How does a protein grip a surface that is part exposed backbone, part charge and part grease? This site on bacterial arsenate reductase combines the end of a helix, a cluster of acidic side chains and a leucine-rich strand. A binder has to make up for the water it displaces from the polar groups while fitting the nonpolar ones.

Here, nanobody variants are each compared with the reference, the best design so far. Nothing is measured: the structures and outcomes all come from computational prediction.

The target: MAATLYGFRSCDMVRNAIKWLDANGVAYTFFDYRKDALDPAVVDDWFARADWELVFNRNSTTFKELPEQQKVGIDAQRAKQMMLAETNLIKRPVLDTGDQLLLGFKAANWATALGK

The starting nanobody: QVQLQESGGGLVQPGGSLRLSCAASGFTISDHYMYWVRQAPEKGLEWVSTITKRGGTTYYKDSVKGRFTVSRDNAKNTLYLQMNSLKPEDAAQYYCAKGDSNGFIFSPAALSRGQGTQVTVSS

Structure prediction before any mutation:
């Protein structure tokens, strides 16, 4: 089935992924999680398939500026809550092809994964 | 060298129970996402269950939720799958699989897994 690309359009990485998908004829639906609330079940699905630490964006300025008490002892359920409350804490983009979950855009990695 | 060895399969009646084991060597399972996947005849690999690195969170395919329980025993470096209320559609070769913590691409078919153990459900 068609892939779903998650992110928001003002992110350079997301825009580059869109350009790459279009140029390579990959069918997808774009889900903007700043315009529509991300379903908590979607986060559960991501965390079931991929290490939640790879989906949880600790490198964001938003995370680094959190009080230290909020940064200790984070587990999958806490990370999910934090991501749903603050979209800057979500890895972007995420591409779900049904069979695969691709985290972050790198053209070479996506070419290999998608047979391009 | 990473090795995974599944056991505990067998023939069971519908509604019966089985407990699968996965003995791991060459790595510490508690440091990795671990998975159960299965393959029925003429079908692709299907994800069944996931347990997080520390085992604090578990995930299940909808069709097995409430019937299957994934767990681990750190002292034995072993992953388990308790399967209750088994149905004919659960019949498959079951594999445990080790998560790849450094990948950008996540697919059940790409995971390192053992030889599997057969589960057969028939009256």
């Amino acid at each position: 089935m068609a892939a779903t690309l998650y992110g928001f359009r003002s992110c350079d990485m997301v825009r580059n992924a869109i350009k790459w998908l279009d140029a390579n004829g990959v069918a997808y639906t774009f889900f903007d999680y700043r315009k529509d609330a991300l379903d908590p079940a979607v986060v559960d699905d991501w965390f079931a398939r991929a290490d939640w630490e790879l989906v949880f964006n600790r490198n964001s300025t938003t995370f680094k500026e959190l009080p230290e008490q909020q940064k200790v002892g984070i587990d999958a359920q806490r990370a999910k809550q934090m991501m749903l409350a603050e979209t800057n804490l979500i890895k972007r983009p995420v591409l779900d092809t049904g069979d695969q979950l691709l985290l972050g855009f790198k053209a070479a990695n996506w070419a290999t994964a998608l047979g391009k | 060298q990473v090795q995974l060895q599944e056991s505990g399969g067998g023939l069971v009646q519908p509604g019966g129970s089985l407990r699968l084991s996965c003995a791991a060597s060459g790595f510490t399972i508690s440091d990795h996402y671990m998975y159960w996947v299965r393959q029925a005849p003429e079908k692709g690999l299907e994800w069944v269950s996931t347990i997080t690195k520390r085992g604090g969170t578990t995930y299940y395919k909808d069709s097995v939720k409430g019937r299957f329980t994934v767990s681990r025993d750190n002292a034995k470096n072993t992953l388990y799958l308790q399967m209750n209320s088994l149905k004919p559609e659960d019949a498959a070769q079951y594999y445990c699989a080790k998560g790849d913590s450094n990948g950008f691409i996540f697919s059940p078919a790409a995971l390192s897994r053992g030889q599997g153990t057969q589960v057969t459900v028939s009256s």

Residues are numbered sequentially along each chain, not by an antibody scheme, and all replacements are in the binder.

## Step 1: Y35E

Tyr35 in CDR1 hydrogen-bonds to the backbone of target Arg49. What does Y35E do?

The replacement is predicted to be strongly deleterious. No reliable binding arrangement emerges, perhaps because glutamate is shorter and cannot donate a hydrogen bond as tyrosine does.

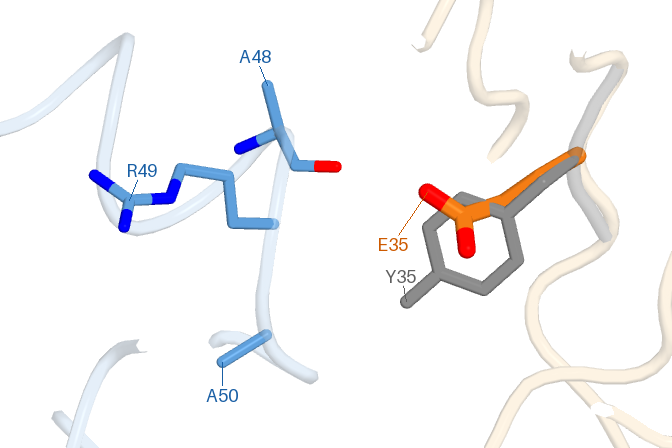
Y35E overlaid on the reference pose, with the old side chain gray, the new one orange and target Ala48, Arg49 and Ala50 blue. In every panel, a dashed line is a polar contact in that particular model; the discussion ignores those that don't recur across predictions.

## Step 2: K53I+Y59I

In CDR2, Lys53 forms salt bridges with target Asp51 and Glu53, while Tyr59 rests against target Asp44, Phe47 and Ala48. Can isoleucines serve instead?

K53I+Y59I is predicted to be highly deleterious, leaving the nanobody's placement uncertain. Losing the charge, the ring or both could be responsible.

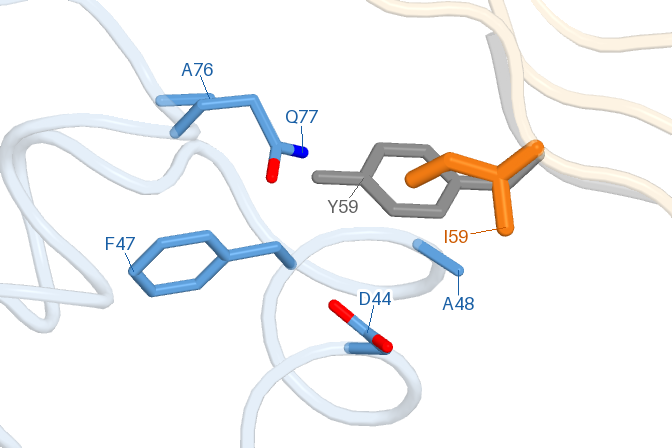
Y59I on the reference pose, near target Asp44, Phe47 and Ala48.

## Step 3: Y59D

What if Y59D alone replaces the ring covering target Asp44, Phe47 and Ala48?

The predicted effect is severely deleterious, with no dependable pose. Aspartate probably covers too little of the helix and may repel target Asp44.

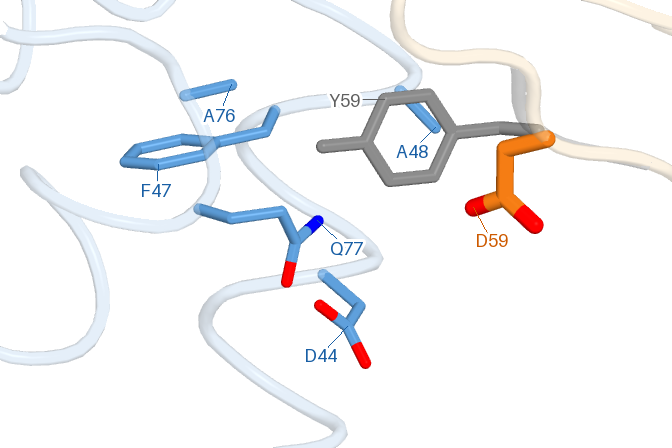
Y59D on the reference pose, beside target Asp44, Phe47 and Ala48.

## Step 4: G55E+F104R

Gly55 in CDR2 has no steady partner, and Phe104 in CDR3 pairs backbone to backbone with target Leu103. How does G55E+F104R fare?

It is predicted to be beneficial and becomes the reference. The backbone bond survives, and binder Lys53 gains packing against its acidic partners, while binder Tyr33 and Phe106 lose or shift some contacts. Yet Glu55 sits near target Asp75 and Arg104 near target Lys91, both like-charge pairings, so the contacts do not readily explain the gain.

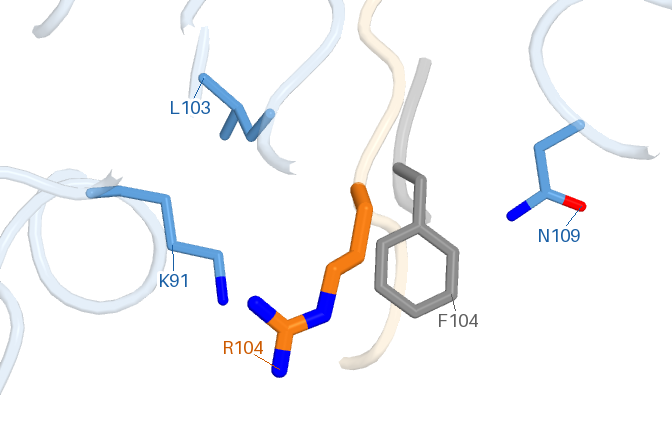
F104R with target Lys91, Leu103 and Asn109.

## Step 5: S30I+G103N

Ser30 in CDR1 makes no consistent contact, and Gly103 in CDR3 only grazes target Leu54. Does S30I+G103N matter?

The pair is predicted to be beneficial, and both replacements carry forward. Neither gains a contact, and binder Arg54 loses a salt bridge to target Glu53, leaving the cause unclear.

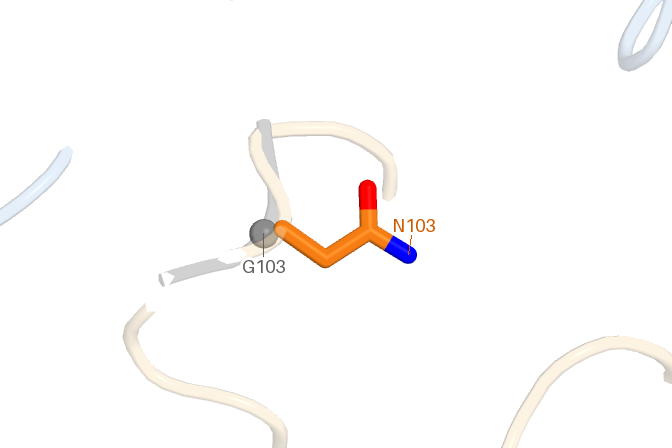
G103N, with no target residue close enough to draw.

## Step 6: S101Y+N103G

Ser101 and Asn103 in CDR3 both brush target Leu54. What comes of S101Y+N103G?

This combination is predicted to be deleterious. Tyr101 finds no steady partner and Gly103 touches the target only lightly, although binder Ser107 gains a hydrogen bond to target Gln100. The cost may lie in the loop's shape.

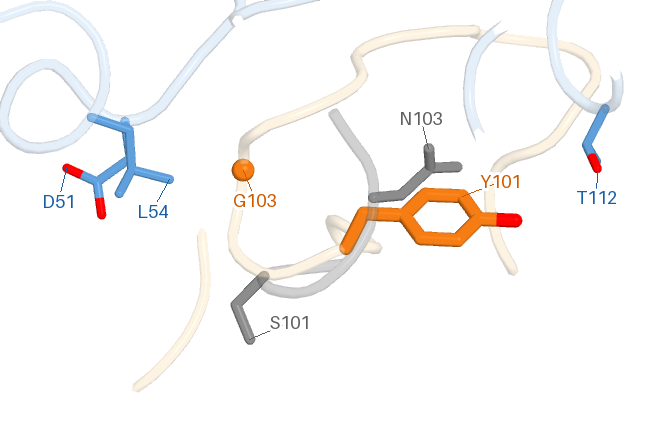
S101Y+N103G near target Asp51, Leu54 and Thr112, with the old binder laid onto the new pose.

## Step 7: E55H+D100F

Glu55 lies against the similarly charged target Asp75, while Asp100 in CDR3 skims target Leu54. How does E55H+D100F compare?

The prediction is deleterious. His55 keeps the packing without the like charge, and Phe100 has no steady contact. Any electrostatic relief may be outweighed by losing Asp100, but the two effects cannot be separated here.

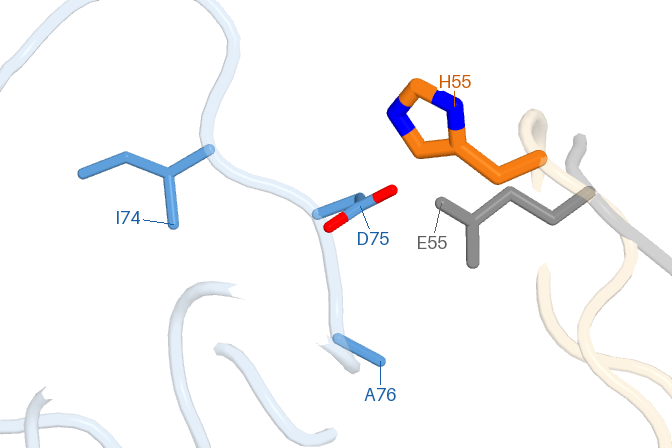
E55H beside target Ile74, Asp75 and Ala76.

## Step 8: Y35I+I105L

Tyr35 bonds to and leans on target Arg49, and Ile105 in CDR3 nestles among target Leu102, Asn109 and Ala113. What happens with Y35I+I105L?

A strongly deleterious result is predicted, with no well-defined complex. As in step 1, the missing tyrosine is a plausible cause, though leucine's different branching may contribute.

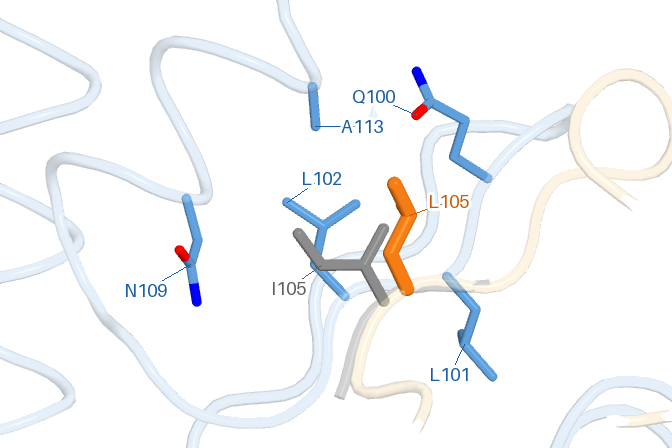
I105L near target Leu102, Asn109 and Ala113.

## Step 9: K53Y+I105W

Lys53 pairs with target Asp51 and Glu53, and Ile105 meets target Leu102, Asn109 and Ala113. Do the aromatic rings of K53Y+I105W suit these spots?

Together they are predicted to be highly deleterious. Tyr53 hydrogen-bonds to target Asp51, Trp52 and Glu53 but cannot form salt bridges. Trp105 reaches target Thr112, while binder Arg104 loses packing against target Leu103. Lost charge and excess bulk are both plausible costs.

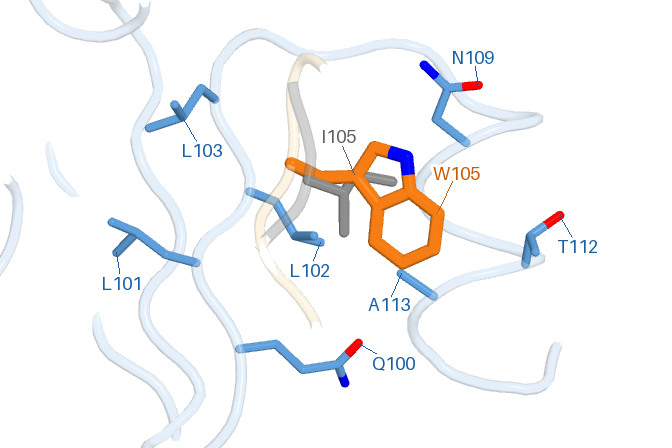
I105W among target Leu102, Asn109, Thr112 and Ala113.

## Step 10: N103G+S107N

Asn103 lightly touches target Leu54, and Ser107 in CDR3 sits against target Gln100. What does N103G+S107N bring?

It is predicted to be deleterious. Asn107 adds a hydrogen bond to target Gln100, but binder Arg104 loses its packing on target Leu103. With steps 5 and 6, this suggests asparagine suits position 103 better than glycine, perhaps by limiting flexibility, though no variant isolates it.

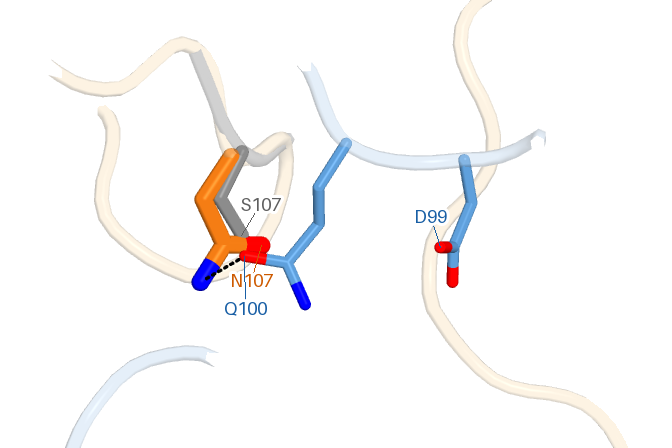
S107N beside target Asp99 and Gln100.

## Step 11: Y33D

Tyr33 in CDR1 hydrogen-bonds to the target backbone at Phe47, Ala50 and Trp52, and presses against Ala50 and Asp51. Can Y33D fill that role?

The change is predicted to be severely deleterious, and no convincing pose remains. Aspartate is probably too short for that network, and brings negative charge toward target Asp51.

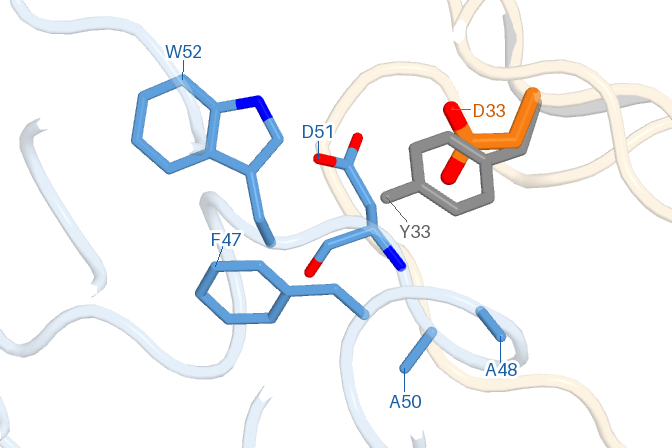
Y33D on the reference pose, near target Phe47, Ala50, Asp51 and Trp52.

## Step 12: Y33R+S107Y

With Tyr33 against target Asp51 and its neighboring backbone, and Ser107 against target Gln100, what does Y33R+S107Y do?

The predicted outcome is strongly deleterious. Arg33 forms a salt bridge with target Asp51 and a different set of backbone bonds, while Tyr107 stays against target Gln100. Binder Lys53 loses its bridge to target Glu53, so the new ion pair may come at its neighbors' expense.

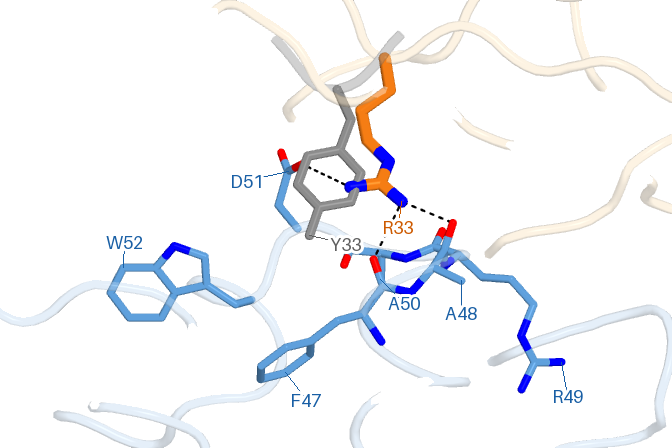
Y33R with target residues Phe47 through Trp52.

## Step 13: Y33E+R104F

Tyr33 holds the backbone at the target's helix end, and Arg104 bonds to and packs against target Leu103. Where does Y33E+R104F land?

It is predicted to be highly deleterious. Phe104 keeps the backbone pairing, but Glu33 loses tyrosine's bonds and sits near the negative target Asp51. Binder Tyr35 also releases target Arg49. Given step 11, position 33 is the likelier cause.

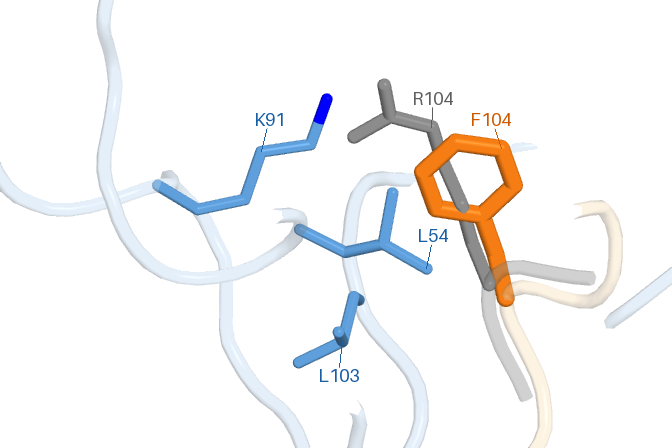
R104F with target Leu54, Lys91 and Leu103.

## Step 14: F106L+S107D

Phe106 in CDR3 leans on target Arg49 and shares a backbone bond with target Leu101, while Ser107 touches target Gln100. What about F106L+S107D?

These replacements are predicted to be strongly deleterious. Leu106 keeps the bond but packs against target Ala50 and Leu103 instead, and Asp107 hydrogen-bonds to target Gln100. The lost ring, or new charge near target Asp99, could explain it.

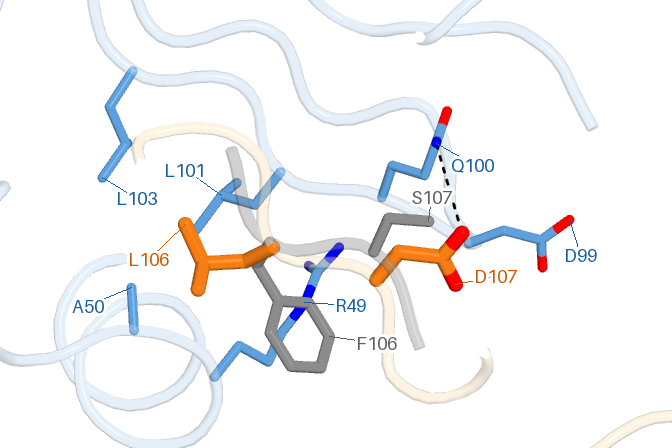
F106L+S107D near target Arg49, Ala50, Asp99, Gln100, Leu101 and Leu103.

## Step 15: D100G

Asp100 makes only glancing contact with target Leu54. What follows when D100G removes its side chain?

The effect is predicted to be severely deleterious. Gly100 has no steady partner, but so small a contact change explains little. Aspartate may support the shape of CDR3, which would also fit step 7.

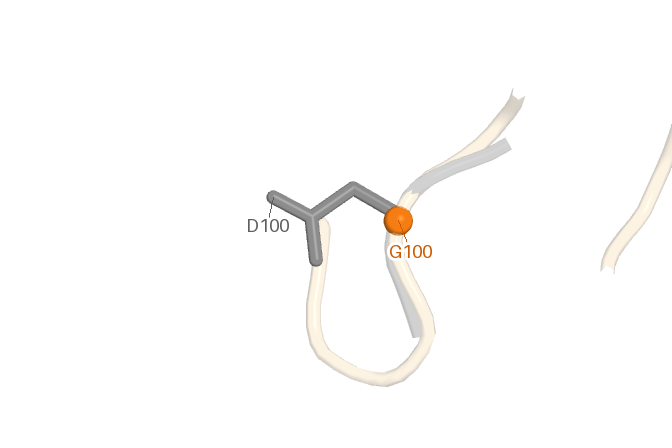
D100G, with no target residue near enough to show.

## Step 16: P108L

Pro108 in CDR3 just reaches target Asp99. How does P108L fare?

It is predicted to be beneficial and joins the reference. Leu108 remains peripheral, but binder Tyr33 gains packing against target Phe47 and Trp52, and binder Tyr59 against target Asp44. Binder Ser107 loses its packing on target Gln100. Removing proline's constraint may let the nanobody settle differently.

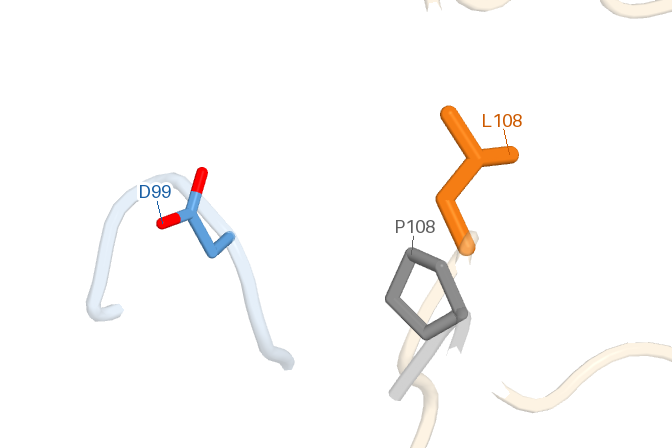
P108L beside target Asp99.

## What this target wants

The best design carries S30I+G55E+G103N+F104R+P108L and is predicted to be far better than the start.

Its sequence: QVQLQESGGGLVQPGGSLRLSCAASGFTIIDHYMYWVRQAPEKGLEWVSTITKREGTTYYKDSVKGRFTVSRDNAKNTLYLQMNSLKPEDAAQYYCAKGDSNNRIFSLAALSRGQGTQVTVSS

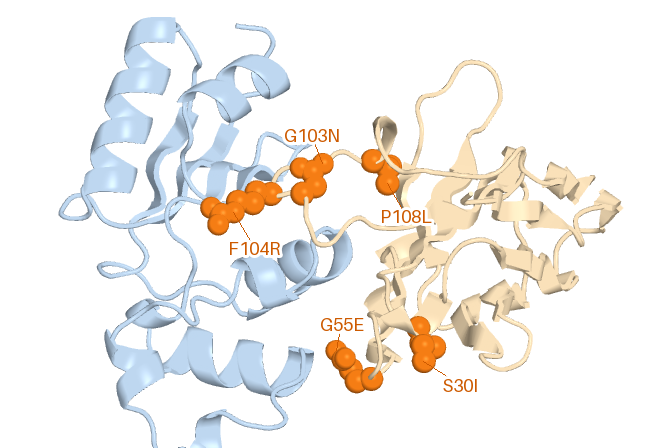
The final complex, with the target pale blue, the binder pale orange and side chains that differ from the start as orange spheres.

At the target's helix end, the predictions favor binder tyrosines at 33 and 35, whose rings pack while their hydroxyls can bond to backbone. They also favor a ring at 59 to cover the helix and, less directly, Lys53 facing target Asp51 and Glu53. Binder Trp47 and Thr50 contact target Ala48 but are untested.

Along the strand, binder positions 104 and 106 pair with the backbone of target Leu103 and Leu101. Paired replacements suggest keeping the compact, hydrophobic Ile105 and the aromatic Phe106. Elsewhere in CDR3, Asp100, Leu108 and probably Asn103 are favored despite minimal contact.

The predictions argue against charged replacements for the interface tyrosines, glycine at 100, and trading established contacts for an extra hydrogen bond or salt bridge.